The target is U6 snRNA-associated Sm-like protein LSm1: MSFSNASLCDEVDKKLIVVLRDGKKFIGVMRTFDQFANIILQDTVERIYVGNCYSDKYLGVFFIRGDNVVILGEIVCLEYESIG

The starting binder is a nanobody, numbered sequentially along its chain: QVQLVESGGGSVQAGGSLRLSCAASGQTSLINRVGWFRQAPGKEREGVAALLPLLPDTYYADSVKGRFTVSLDNAKNTVYLQMNSLKPEDTALYYCAARTAYDLASGRRTFDIYWGQGTQVTVSA

Co-folded model of the target and the binder:
Amino acid sequence: MSFSNASLCDEVDKKLIVVLRDGKKFIGVMRTFDQFANIILQDTVERIYVGNCYSDKYLGVFFIRGDNVVILGEIVCLEYESIG
Amino acid sequence: QVQLVESGGGSVQAGGSLRLSCAASGQTSLINRVGWFRQAPGKEREGVAALLPLLPDTYYADSVKGRFTVSLDNAKNTVYLQMNSLKPEDTALYYCAARTAYDLASGRRTFDIYWGQGTQVTVSA
Repeated sequence: MSFSNASLCDEVDKKLIVVLRDGKKFIGVMRTFDQFANIILQDTVERIYVGNCYSDKYLGVFFIRGDNVVILGEIVCLEYESIG
Repeated sequence: QVQLVESGGGSVQAGGSLRLSCAASGQTSLINRVGWFRQAPGKEREGVAALLPLLPDTYYADSVKGRFTVSLDNAKNTVYLQMNSLKPEDTALYYCAARTAYDLASGRRTFDIYWGQGTQVTVSA
């Protein structure tokens, strides 16, 4: 799969949740990426889950190796979305 | 592909309650957000409540906060909207919508939005 396609470009400057192979979850604003899905997030927290609760550990500017990334989800709350 | 089917709409007097259901089928493991939206005649569609499973977290419009509750039944792949203390201004066509995540492990393009057909809620004074 190619990571250089336009769909990742559309997510620059958006708040994302990033899920890694080890299950860790990071929340931040994606500022850059490359063809290998190496990602730089800004205002990053790691969301750490204990039982039914979580706490956020602030990391600031954070680099994520692309080979650890499994899922990228855009954080969108109540905004109306186009069909399609 | 994700398919969404709403149910539970109907007519009720002000102060009453209704529970909407949104049954999801297909590739539901890719769902990043399930939301309830509504559209009254002559108005734009607006967000009512949303659940983001990956976080997890829930969000509510100010106009429904404290009265509406969104929840998920993972075993049934069904999202509910419990609507209490209903008001005439809650009258609208209610839609369920699902937004997918980008899944790099499977190679799927997943930033898609799927909509149900809507279910009517009518609240009389």

Nothing here has been measured: every structure and every effect on binding is a computed prediction.

## Round 1: D103A + F111W

D103A + F111W likely makes the nanobody a much looser binder than the starting design, which remains the incumbent. Both positions lie in CDR3, where D103 grazes the target's V70 and I71, and F111 rests against the target's E11. The variant cannot be placed reliably on the target. The larger tryptophan may crowd the site, or the aspartate may help shape the loop.

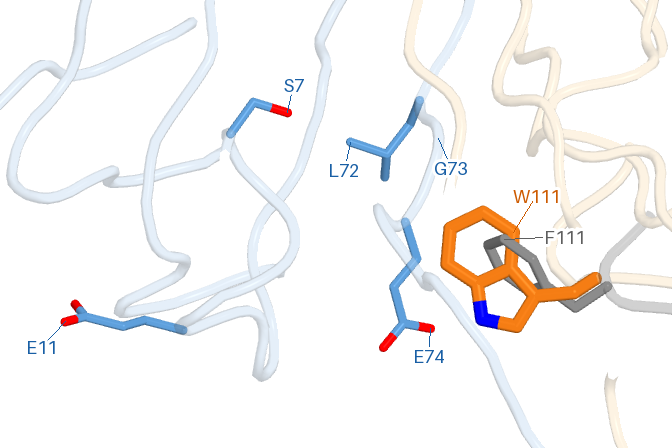
F111W near the target's E11, L72 and E74, with the old side chain gray, the new one orange and target residues blue. The close-ups each come from a single predicted structure, whose polar contacts are dashed; the text counts only contacts that most of the models share.

## Round 2: N32E + Y102F

With N32E + Y102F, affinity for the target will probably decrease, so the incumbent stays. In CDR1, E32 keeps the asparagine's hydrogen bond to the backbone of target E74 but loses contact with G73. In CDR3, F102 preserves the tyrosine's contacts with target L8 and L72. The pose shifts, drawing CDR3 toward target F3 and A6 while framework residues F37 and R45 leave target Y80. A negative charge beside E74 is a plausible liability.

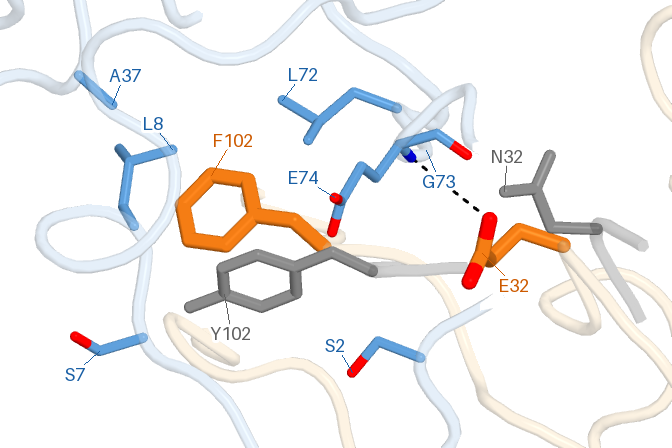
Y102F and N32E with the target's L8, L72, G73 and E74.

## Round 3: Y102F + I113V

When Y102F + I113V is applied, binding should strengthen, and this variant becomes the incumbent. F102 retains the backbone hydrogen bond and side-chain contact with target L72 but lets go of L8. The smaller V113, late in CDR3, still meets target E81. These contacts do not explain the gain, though they suggest that phenylalanine alone was not the trouble in round 2.

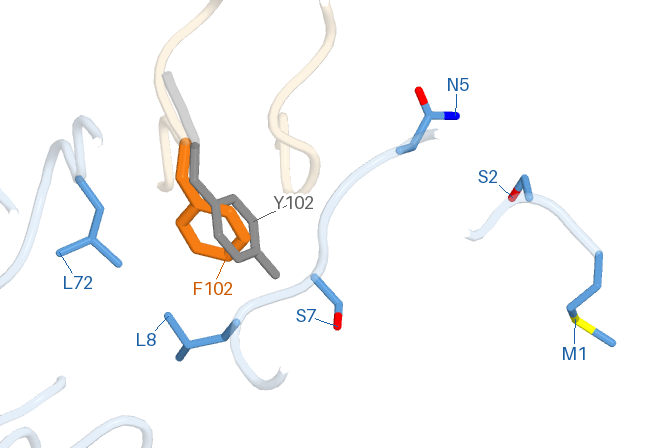
Y102F beside the target's S7, L8 and L72.

## Round 4: F102Y + S106R + F111Q

For the F102Y + S106R + F111Q variant, predicted affinity improves, and all three changes carry forward. The restored Y102 regains target L8 and hydrogen-bonds to target E11. Q111 replaces a ring lying against target E11 and L72 with an amide that hydrogen-bonds to E11 and the backbone of E74. Binder A105 also forms a backbone hydrogen bond with target V70, while position 106 makes no lasting contact as either residue. Polar partners plausibly suit the acidic E11, but no single change can claim the gain.

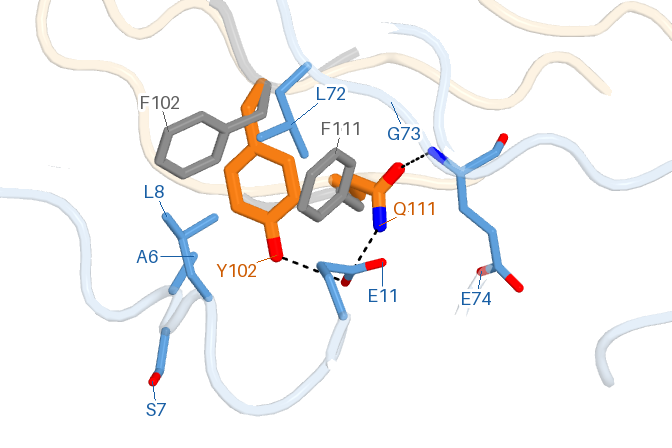
F102Y and F111Q around the target's L8, E11, L72 and E74.

## Round 5: Y102F + T110F

Y102F + T110F likely leaves the nanobody neither tighter nor looser than the incumbent, which is kept. Without the hydroxyl, F102 cannot hydrogen-bond to target E11, and binder Q111 loses its bond to the backbone of target E74. F110 reaches the target's S2 and F3, where threonine had no lasting contact. New packing may offset the lost polar bonds.

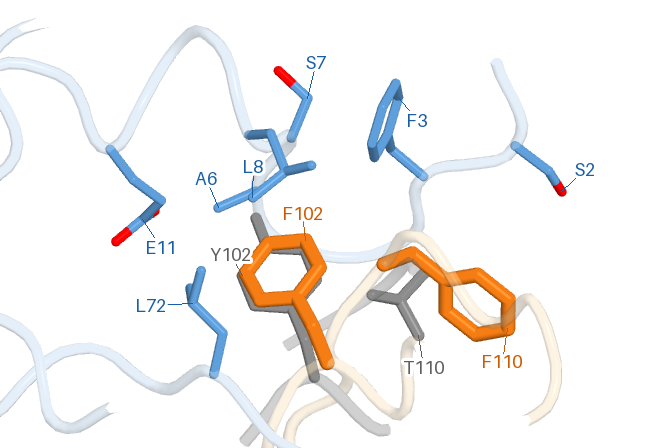
Y102F and T110F with the target's S2, F3, E11 and L72.

## Round 6: N32H + R109P + V113E

With N32H + R109P + V113E, affinity will probably fall, and the changes are dropped. H32 keeps the hydrogen bond to the backbone of target E74. In CDR3, P109 trades the arginine's contact with target S4 for a backbone hydrogen bond to S7. E113 gains contact with target Y80 and a bond to the backbone of E81, but sits close to E81's own negative charge. That repulsion, or a loop stiffened by proline, could outweigh the additions.

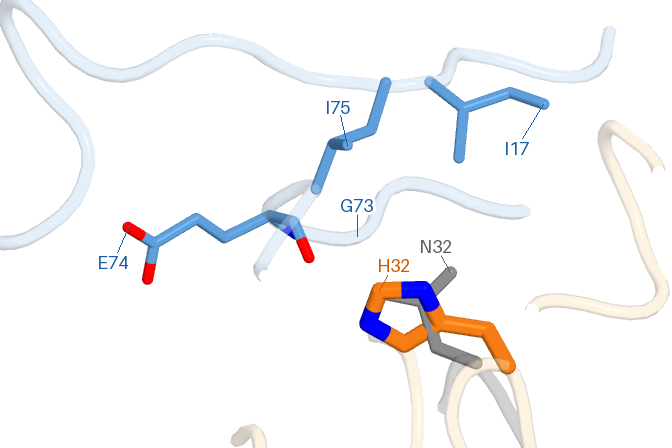
N32H beside the target's G73, E74 and I75.

## Round 7: R33E + Y102F + R109A

When R33E + Y102F + R109A is applied, binding should weaken sharply, leaving the incumbent in place. In CDR1, R33 touches target V76 and hydrogen-bonds to the backbone of C77 and E79. E33 instead bonds along V76 to L78 and to Y80. F102 loses target L8 and the hydrogen bond to E11, while A109 moves from target S4 to F3 and S7. Despite the new bonds, removing two arginines and adding an acid probably suits this acidic surface poorly.

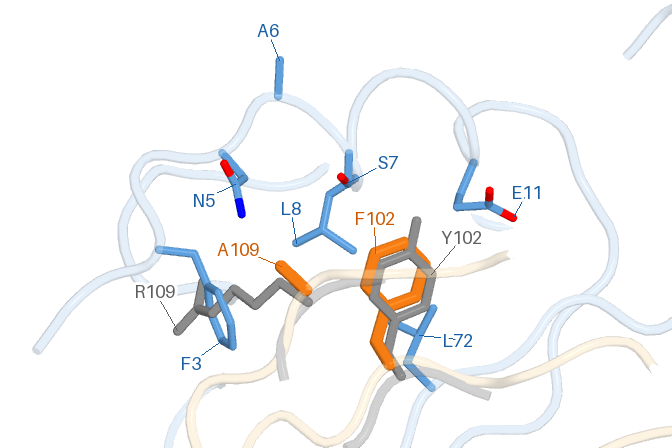
Y102F and R109A near the target's F3, S7, E11 and L72.

## Round 8: L55D + T110I

For the L55D + T110I variant, predicted affinity declines steeply, and neither change is kept. In CDR2, L55 nestles against target I17 and I27 while its backbone hydrogen-bonds to R47 and Y49. T110 has no persistent partner. No dependable pose emerges for the variant. Aspartate is the likelier culprit, since burying a charge against isoleucines is costly and position 110 accepted a bulky ring in round 5.

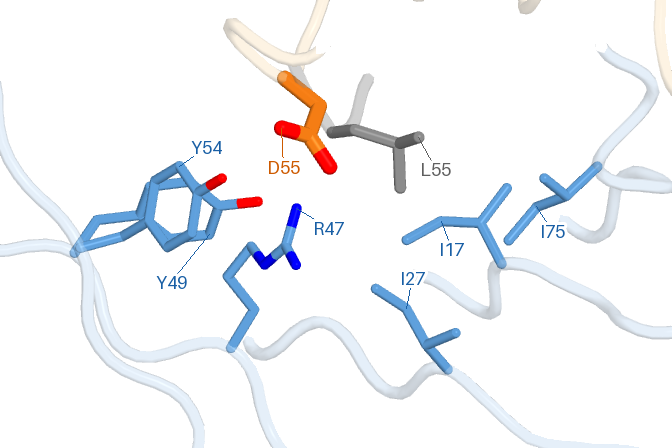
L55D, overlaid on the earlier pose, with the target's I17, I27, R47 and Y49.

## Round 9: R33D + R99I

R33D + R99I likely makes a far looser binder than the incumbent, which stands. R99, in CDR3, forms salt bridges with target E74 and E81, and both arginines lie against target V76. Isoleucine cannot make those bridges, and aspartate brings a short, negative side chain toward the same acidic stretch. The modelled complex becomes too uncertain to read. As in round 7, the loss of positive charge is a reasonable suspect.

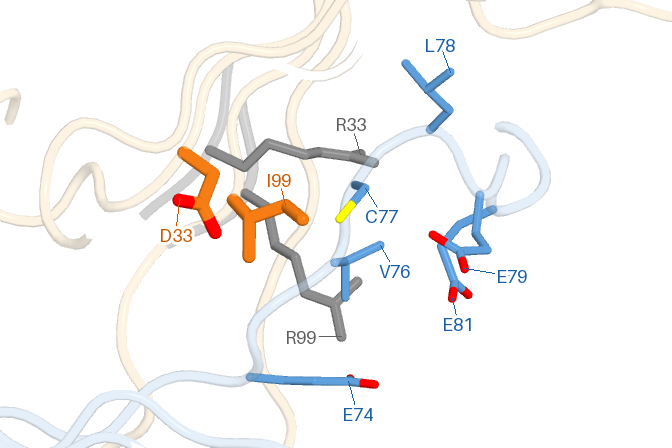
R33D and R99I, overlaid on the earlier pose, with the target's E74, V76, E79 and E81.

## Round 10: A101V + Q111R

With A101V + Q111R, affinity will probably increase, giving a new incumbent. In CDR3, A101 only brushes target I71, L72 and G73, whereas V101 settles against I71. Binder L54 and D103 now reach I71 too. R111 gives up the glutamine's hydrogen bonds to target E11 and E74 and lies against A6 instead. Better burial of the hydrophobic I71 is an attractive explanation, although the arginine's charge may also help.

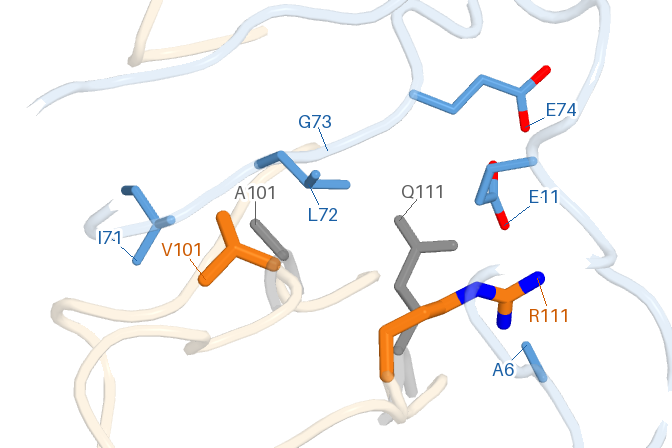
Q111R and A101V with the target's A6, E11, I71 and E74.

## Round 11: Y59P + L104F + R109E

When Y59P + L104F + R109E is applied, binding should weaken greatly, so the incumbent holds. Y59, in CDR2, covers target C77 and L78. In CDR3, L104 fits against target V69 and L72 and pairs its backbone with V70, while R109 now hydrogen-bonds to the backbone of target Q35. The variant finds no credible binding position. Proline could disrupt the binder's strand, phenylalanine could fit poorly, and glutamate reverses a charge, so the blame cannot be assigned.

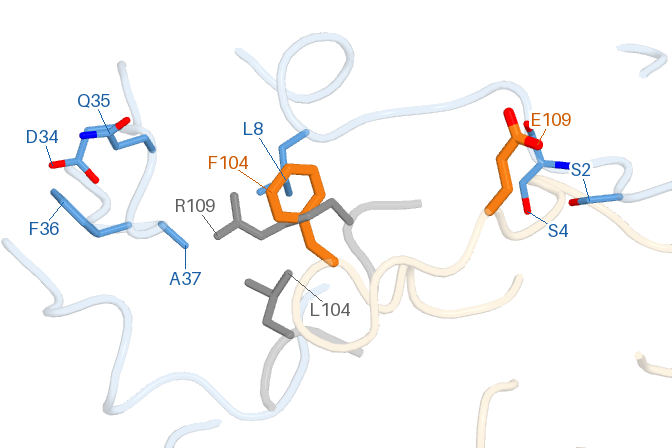
L104F and R109E, overlaid on the earlier pose, near the target's L8, D34, Q35 and F36.

## Round 12: L55N + A97Y + R109K

For the L55N + A97Y + R109K variant, computed affinity drops a long way, and the changes are discarded. L55 now sits against target I17 and I75, and A97, at the base of CDR3, skims target E81. Lysine keeps the charge of R109 but may not reproduce its bond to target Q35. Again the pose is unresolved. A polar residue at 55 echoes round 8, though tyrosine may also be too large for position 97.

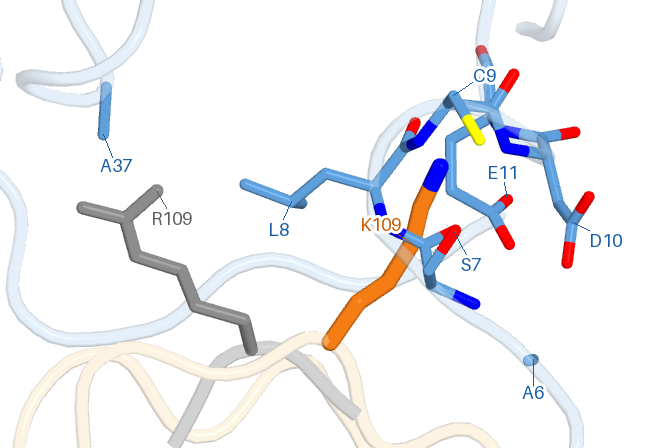
R109K, overlaid on the earlier pose, near the target's S7, L8 and E11.

## Round 13: A97V + Y102H

A97V + Y102H likely yields a much looser binder, and the incumbent is retained. V97 lacks even the alanine's slight contact with target E81. H102 keeps the tyrosine's hydrogen bonds to target E11 and L72 but loses S7 and L8, and binder L54 and D103 slip off target I71. The smaller, more polar ring may fill this site poorly, or valine may disturb the base of the loop.

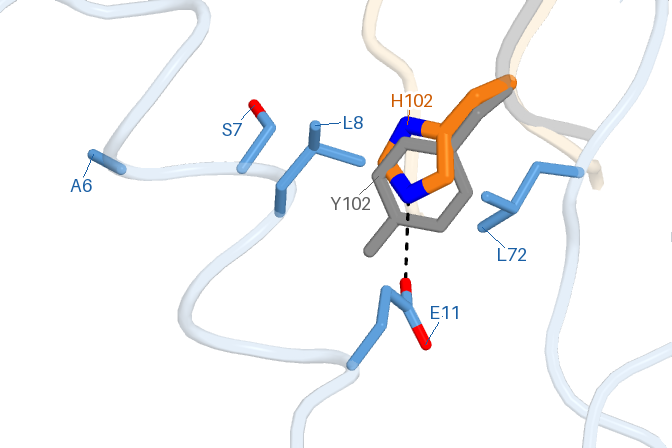
Y102H with the target's S7, L8, E11 and L72.

## Round 14: A50L + V101M

With A50L + V101M, affinity will probably decrease markedly, so both changes are set aside. A50, in CDR2, lies at the edge of contact with target C77 and L78, and V101 rests on target I71. Both replacements are longer, and no trustworthy complex is obtained. Overfilling either space is plausible: the benefit that accompanied valine at 101 need not extend to a bigger hydrophobic residue.

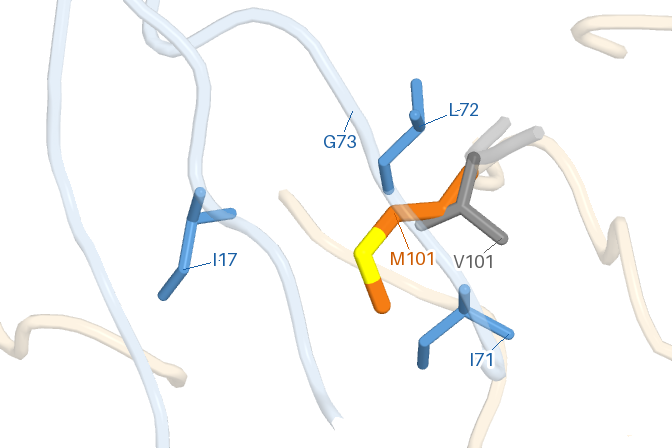
V101M beside the target's I17, I71, L72 and G73.

## Round 15: L104F + T110R + R111I

When L104F + T110R + R111I is applied, binding should become far weaker, and the incumbent is unchanged. F104 keeps target V69 and the backbone bond to V70 but loses L72. R110 lacks the threonine's light touch on target A6, and I111 leaves A6 to hover near E11 and E74. Binder A105 also loses its backbone bond to target V70. Phenylalanine may be prying the loop from the target's strand, although it is never tested alone.

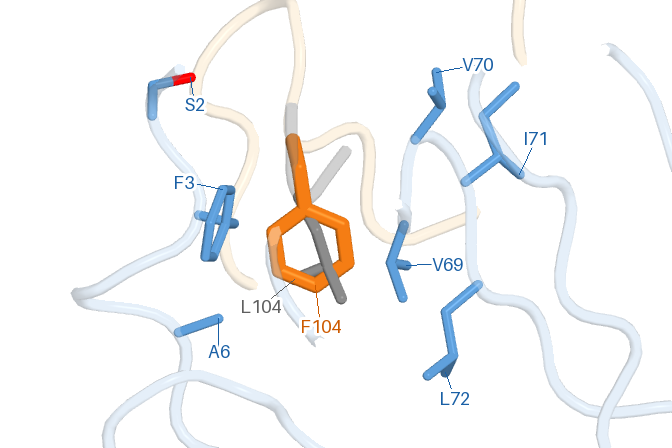
L104F with the target's V69, V70 and L72.

## Round 16: N32S + L52I + T110S

For the N32S + L52I + T110S variant, predicted affinity declines sharply, and the incumbent stays. S32 preserves the contacts with target G73 and E74, I52 in CDR2 still meets target I75, and S110 remains peripheral. Elsewhere, binder L54 loses its backbone bond to target Y49, L55 leaves target I75 and F37 leaves target Y80. Salt bridges appear from binder D57 to target R47 and binder R111 to target E11, though R111 also nears the positive target K14. The local contacts do not explain so large a loss, which may reflect a subtle reshaping of CDR2.

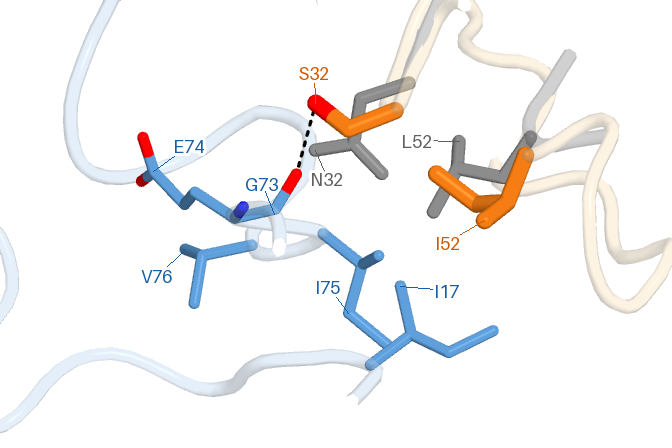
N32S and L52I with the target's G73, E74 and I75.

## The resulting design

The best design comes from round 10 and is predicted to bind far better than the start. It carries A101V + S106R + F111R + I113V: QVQLVESGGGSVQAGGSLRLSCAASGQTSLINRVGWFRQAPGKEREGVAALLPLLPDTYYADSVKGRFTVSLDNAKNTVYLQMNSLKPEDTALYYCAARTVYDLARGRRTRDVYWGQGTQVTVSA

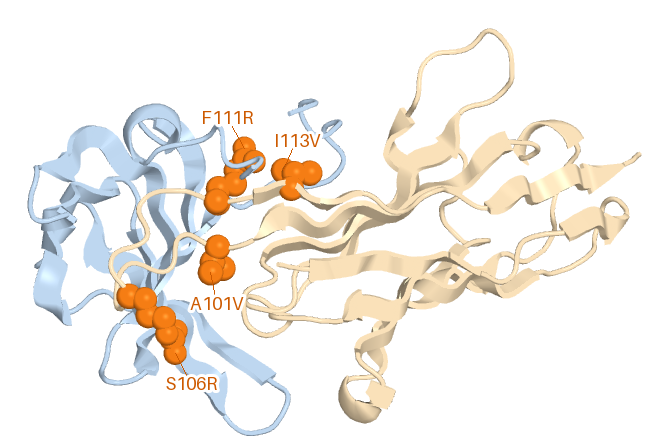
The whole final complex, with the target pale blue, the binder pale orange and side chains that differ from the start as orange spheres.

## What the target wants

The predictions favor a CDR3 that pairs backbone to backbone with the target's V70 and L72, through binder positions 102, 104 and 105. They favor valine at 101 against target I71, leucine at 104, and a large aromatic ring at 102, where tyrosine also bonds to target E11 and phenylalanine can serve.

In CDR2, the preferred designs keep L52, L54 and L55 against the target's I17, I71 and I75, with Y59 over target C77 and L78. Binder R33 and R99 complement the acidic stretch from target E74 to E81, N32 bonds to the backbone of E74, and binder F37, R45 and W115 surround target Y80. Arginines at 109 and 111 and valine at 113 complete the favored set.

Because the changes came in groups, the cautions are inferences: avoid acids at binder positions 32, 33, 109 and 113, polar residues at 55, and extra bulk at 50, 97 and 104 or beyond valine at 101. Good fit and complementary charge appear to matter more than simply adding contacts.